The target was an HPr-rel-A system PqqD family protein from Betaproteobacteria, or possibly one domain of it: MRAYLRAPGVRFAQLGSAWVAFSPLSGETHLLNTESVALIETLDLQEPRTPEAAAQMLAADSGFSPEEMSELLRDAWSTLLQAGLIRACGSTACQPA

The starting design was a 63-residue minibinder: SEEEEEIRRLIRMAHEFVREWYRENGLEYEPTRVYVGLLPSSPRVRRRFAGFNERVARRSRRQ

The site centered on a target strand, residues 27–32, which paired with the binder's only strand. On one side, the binder's first helix covered target Leu15, Val20 and Phe22. On the other, its second helix lay along the target surface formed by Thr34, Glu35, Ala38, Glu41 and Phe64. All structures and effects on binding described here were computational predictions rather than measurements. Each candidate was compared with the reference, the best design up to that point.

A57K, in the second helix, left the calculated ranking about the same. Binder Ala57 had only grazed target Trp19, whereas lysine reached target Gln14 and hydrogen-bonded to it. A flexible side chain forming an exposed hydrogen bond often gains little over its interactions with water. The starting design remained the reference.

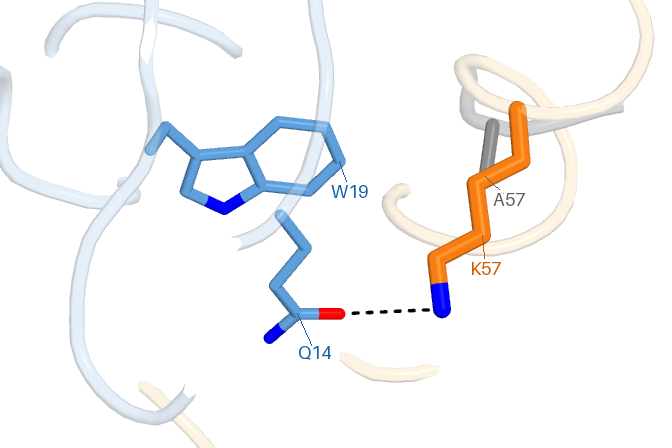
A57K is shown with target Gln14 and Trp19, with the old side chain gray, the new one orange and target residues blue, as in every close-up. Dashes in these pictures mark polar contacts in a single prediction; the text follows the consensus of the predictions, so the two can differ.

R59E, near the end of that helix, was neither favored nor disfavored. Binder Arg59 had formed a salt bridge with target Glu41, and glutamate made no lasting contact. Tolerance of a charge reversal suggested that the bridge contributed little. Arginine was retained.

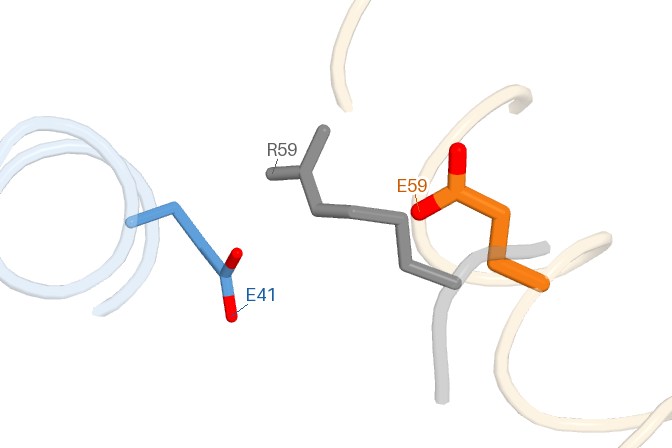
R59E is shown with target Glu41.

V45M, early in the second helix, made no appreciable difference to the calculation. Binder Val45 had rested against target Glu35, Phe64 and Leu72. Methionine, longer but still hydrophobic, kept Glu35 and Leu72 and lost Phe64, while contacts of the preceding binder loop shifted. The exchange appeared even, and valine stayed.

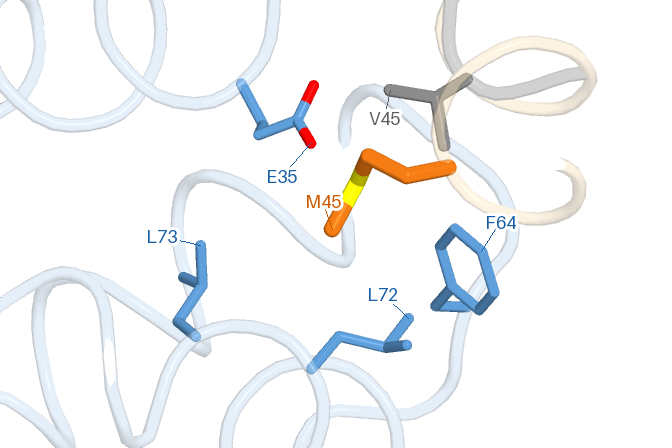
V45M is shown with target Glu35, Phe64, Leu72 and Leu73.

F52Q, midway along the second helix, ranked about level with the reference. The ring of binder Phe52 had lain against target Ala38 and Glu41. Glutamine gave up Glu41 but still touched Ala38 and hydrogen-bonded to its backbone, and binder Val56 gained target Val37. The aromatic ring seemed dispensable, although the edit was not adopted.

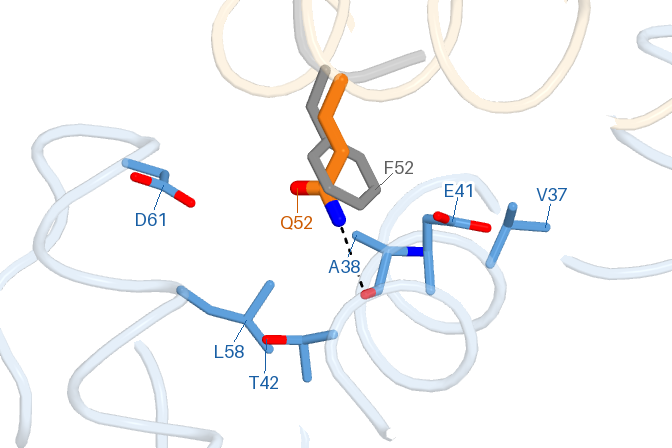
F52Q is shown with target Val37, Ala38, Glu41 and Leu58.

F49Y, one helical turn earlier, produced no clear change in predicted binding. Binder Phe49 had sat among target Thr34, Glu35, Ala38, Ser62, Phe64 and Met69, and tyrosine retained only Phe64. Its added hydroxyl may have been difficult to accommodate there, but the contacts did not explain why so much lost packing cost so little. Phenylalanine remained.

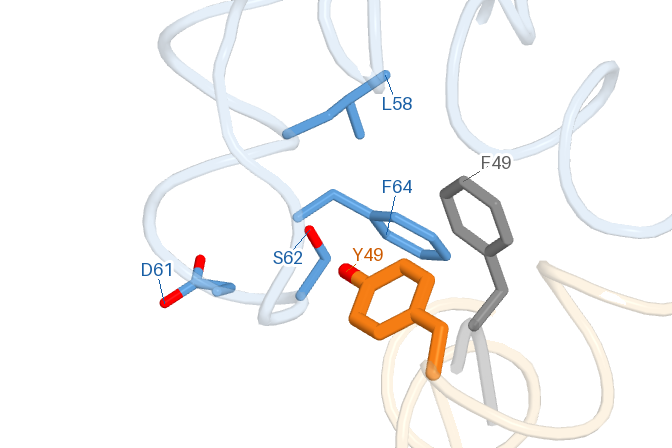
F49Y is shown with target Leu58, Asp61, Ser62 and Phe64, with the old binder superimposed on the new pose.

F52V was favored by the calculation and became the reference. Valine preserved the contacts that binder Phe52 had made with target Ala38 and Glu41. In addition, binder Phe49 reached target Leu58, and binder Val56 reached target Val37. The Val37 contact had also appeared with glutamine, so it was unlikely to be the whole explanation. A compact hydrophobic side chain plausibly let the helix settle while preserving the local packing.

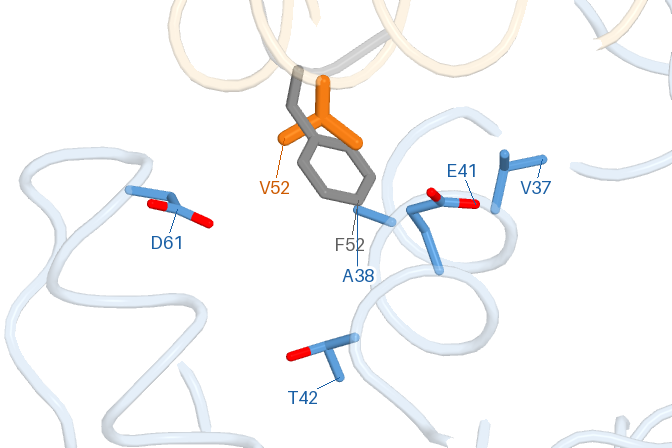
F52V is shown with target Val37, Ala38, Glu41 and Thr42.

R33A, at the start of the binder strand, was disfavored. Binder Arg33 had paired with target Thr29 through the backbone, while alanine only brushed it. Binder Thr32 also lost its hold on Thr29, and binder Gly37 lost its backbone bond to target Leu31. Alanine has a low preference for strands and may have loosened the pairing, even though the arginine side chain had no evident partner. The edit was discarded.

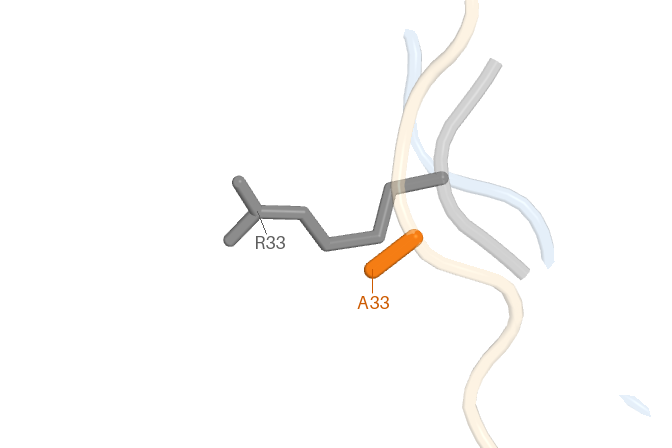
R33A is shown with no target residue near enough to be drawn.

M13E, in the first helix, left the prediction essentially unchanged. Binder Met13 and its glutamate replacement both leaned on target Leu15. The nonpolar stem of glutamate could probably supply that contact while its charge remained in water. Methionine was kept.

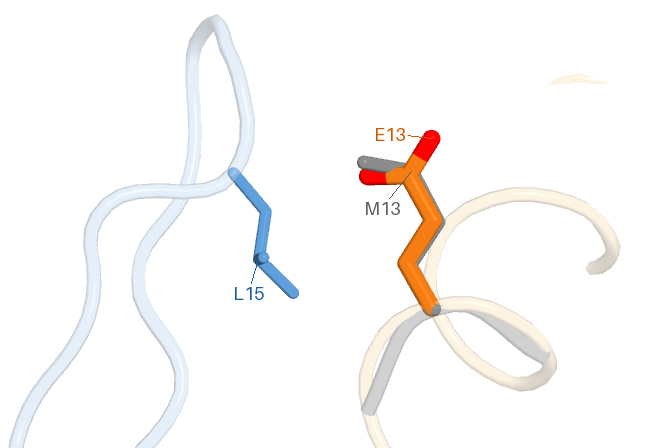
M13E is shown with target Leu15.

The calculation disfavored R48Y, in the second helix, and the reference stood. Binder Arg48 had lain against target Ser62 and Phe64, and tyrosine did the same, so the contacts did not account for the decline. A flexible, charged side chain may have suited this partly polar loop region better than a rigid ring.

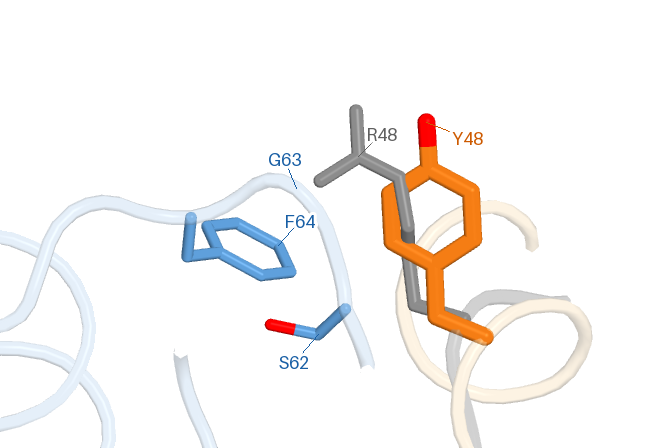
R48Y is shown with target Ser62, Gly63 and Phe64.

R59Y was disfavored as well. In the reference, binder Arg59 bridged to target Glu41 while lying near the like charge of target Arg6. Tyrosine lost the bridge and rested against Arg6, and binder Gly37 lost its backbone bond to target Leu31. Because glutamate had removed the bridge without penalty in the starting design, the bulky ring or the accompanying shift was the likelier cause. Arginine stayed.

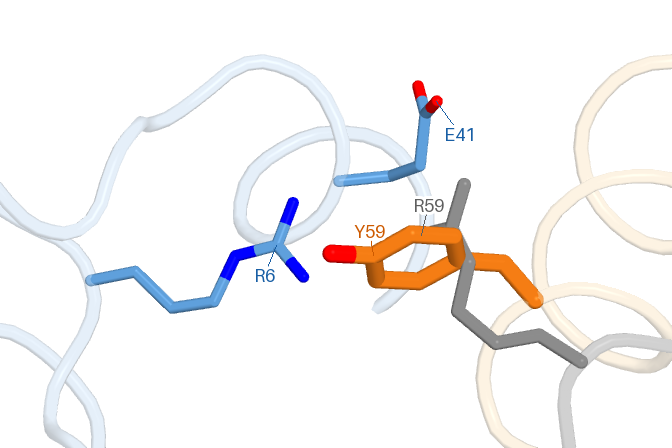
R59Y is shown with target Arg6 and Glu41.

T32I, in the loop entering the binder strand, was strongly disfavored by the calculation and was dropped. Binder Thr32 had hydrogen-bonded to the backbone of target Gly27 and to Thr29, against which it also packed. Isoleucine, similarly branched but lacking a hydroxyl, made no stable contact. Losses extended to binder Leu10 on target Leu15, binder Phe17 on target Arg11, and the backbone pairing of binder Leu38 with target Asn33. The hydroxyl therefore appeared to help position much of the interface.

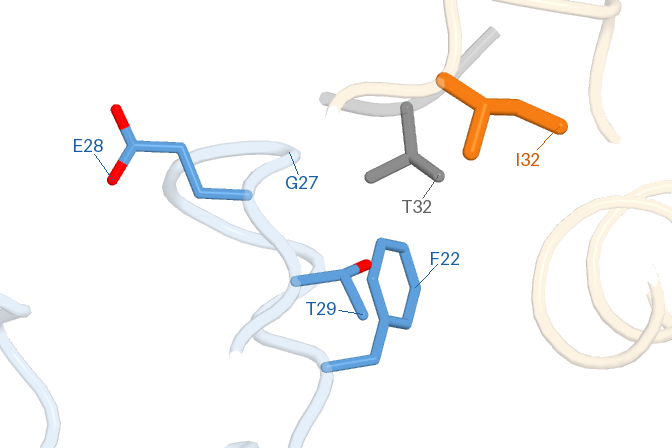
T32I is shown with target Phe22, Gly27, Glu28 and Thr29.

For E16A, in the first helix, the calculation showed no preference. Neither binder Glu16 nor alanine touched the target consistently, and both residues suit a helix, which fitted the neutral result. The reference was unchanged.

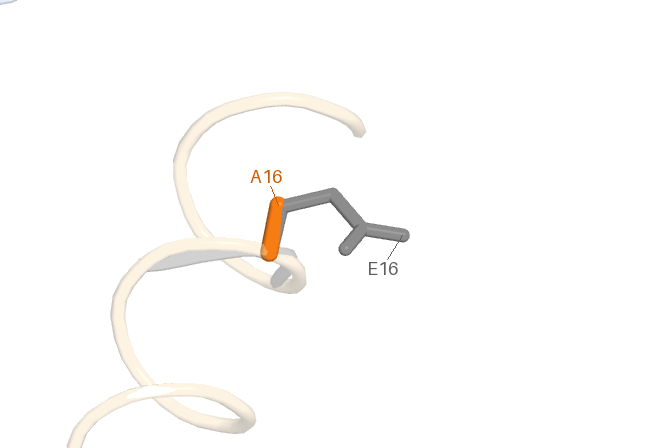
E16A is shown with no target residue in drawing range.

R44Y, near the start of the second helix, was disfavored and set aside. Both binder Arg44 and tyrosine contacted target Phe64, so the direct contacts offered no explanation. Arg44 had formed a salt bridge with target Glu68 in the starting design, but not in this reference. Its charge may still have complemented the acidic surroundings.

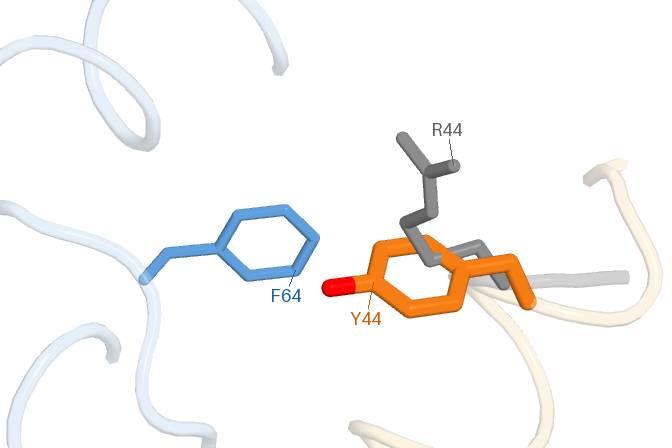
R44Y is shown with target Phe64.

S41A, in the loop before the second helix, was disfavored by the calculation. Binder Ser41 had hydrogen-bonded to target Glu35 and the backbone of Thr34, at the start of a target helix. Alanine could form neither bond and made only glancing contact. As at position 32, a small hydroxyl-bearing residue seemed to secure a loop against the target, and serine was retained.

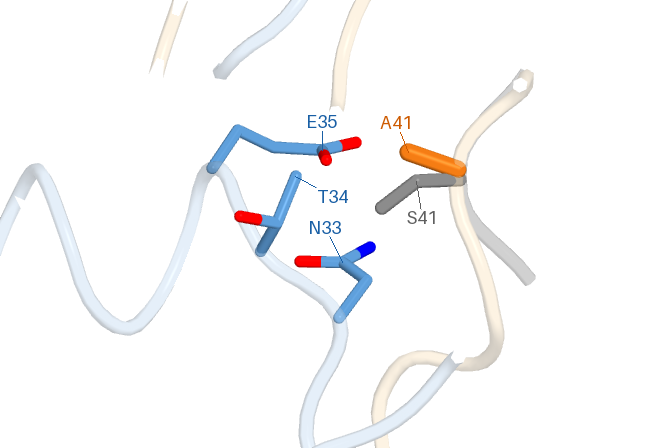
S41A is shown with target Asn33, Thr34 and Glu35.

F49L was favored and joined F52V in the reference. Leucine kept the contacts of binder Phe49 with target Thr34, Glu35, Ala38 and Ser62 but relinquished Leu58 and Met69. Binder Val52 took over Leu58, and binder Arg55 gained a salt bridge to target Glu41. Since the larger tyrosine had brought no benefit, a smaller aliphatic side chain may have fitted better and allowed its neighbors to engage.

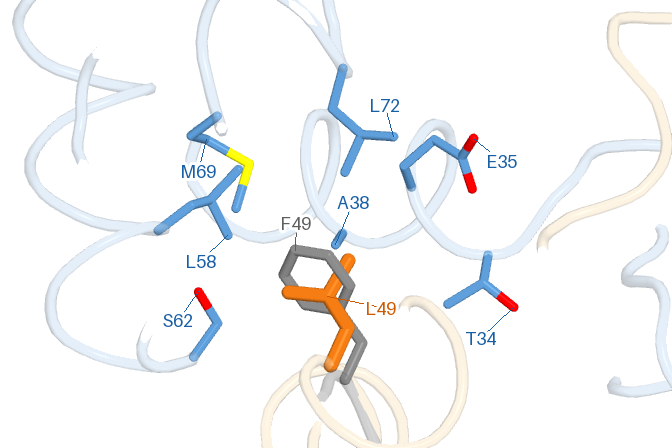
F49L is shown with target Thr34, Glu35, Ala38, Leu58, Ser62 and Met69.

The calculation favored V56A, farther along the second helix, and it was carried forward. Binder Val56 had touched target Phe12, Trp19, Val37 and Glu41, of which alanine kept only Glu41. However, binder Asn53 gained a hydrogen bond to the backbone of target Ala38, and binder Arg59 and Ser60 came against target Arg6 and Arg11, respectively. Binder Ala14 lost target Val20. Alanine's small size and strong helix preference plausibly let this end of the helix lie closer.

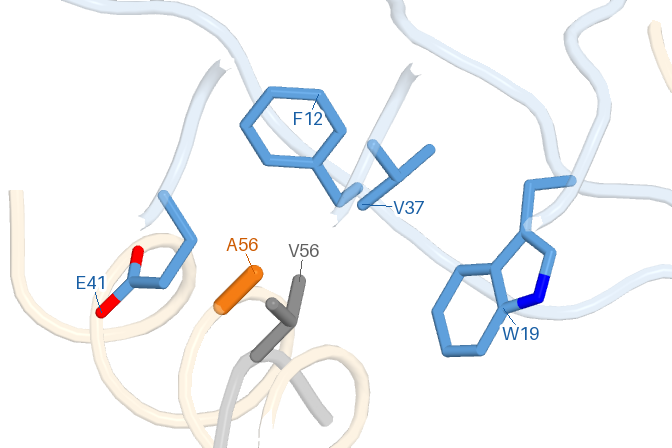
V56A is shown with target Phe12, Trp19, Val37 and Glu41.

The best design, F49L+F52V+V56A, was strongly favored over the start and had a confidently predicted interface: SEEEEEIRRLIRMAHEFVREWYRENGLEYEPTRVYVGLLPSSPRVRRRLAGVNERAARRSRRQ

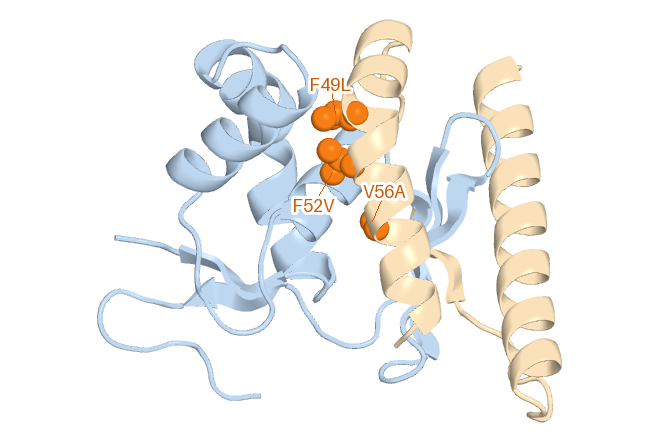
The final complex is shown with the target pale blue, the binder pale orange and the side chains changed by F49L+F52V+V56A as orange spheres.

Overall, the predictions favored a binder that paired its backbone with target Thr29, Leu31 and Asn33 and secured that pairing with small hydroxyl-bearing residues: Thr32 against target Gly27 and Thr29, and Ser41 against target Thr34 and Glu35. Binder Leu10, Phe17, Val18, Trp21 and Tyr22 supplied hydrophobic cover from target Leu15 to Phe22, although they were never varied. Along the target helix bearing Ala38 and Glu41, compact nonpolar side chains were preferred, namely leucine at binder position 49, valine at 52 and alanine at 56. Binder positions 13, 16, 45 and 57 tolerated the replacements tried. The calculations argued against removing either loop hydroxyl, placing alanine at strand position 33, or exchanging the arginines at 44, 48 and 59 for tyrosine.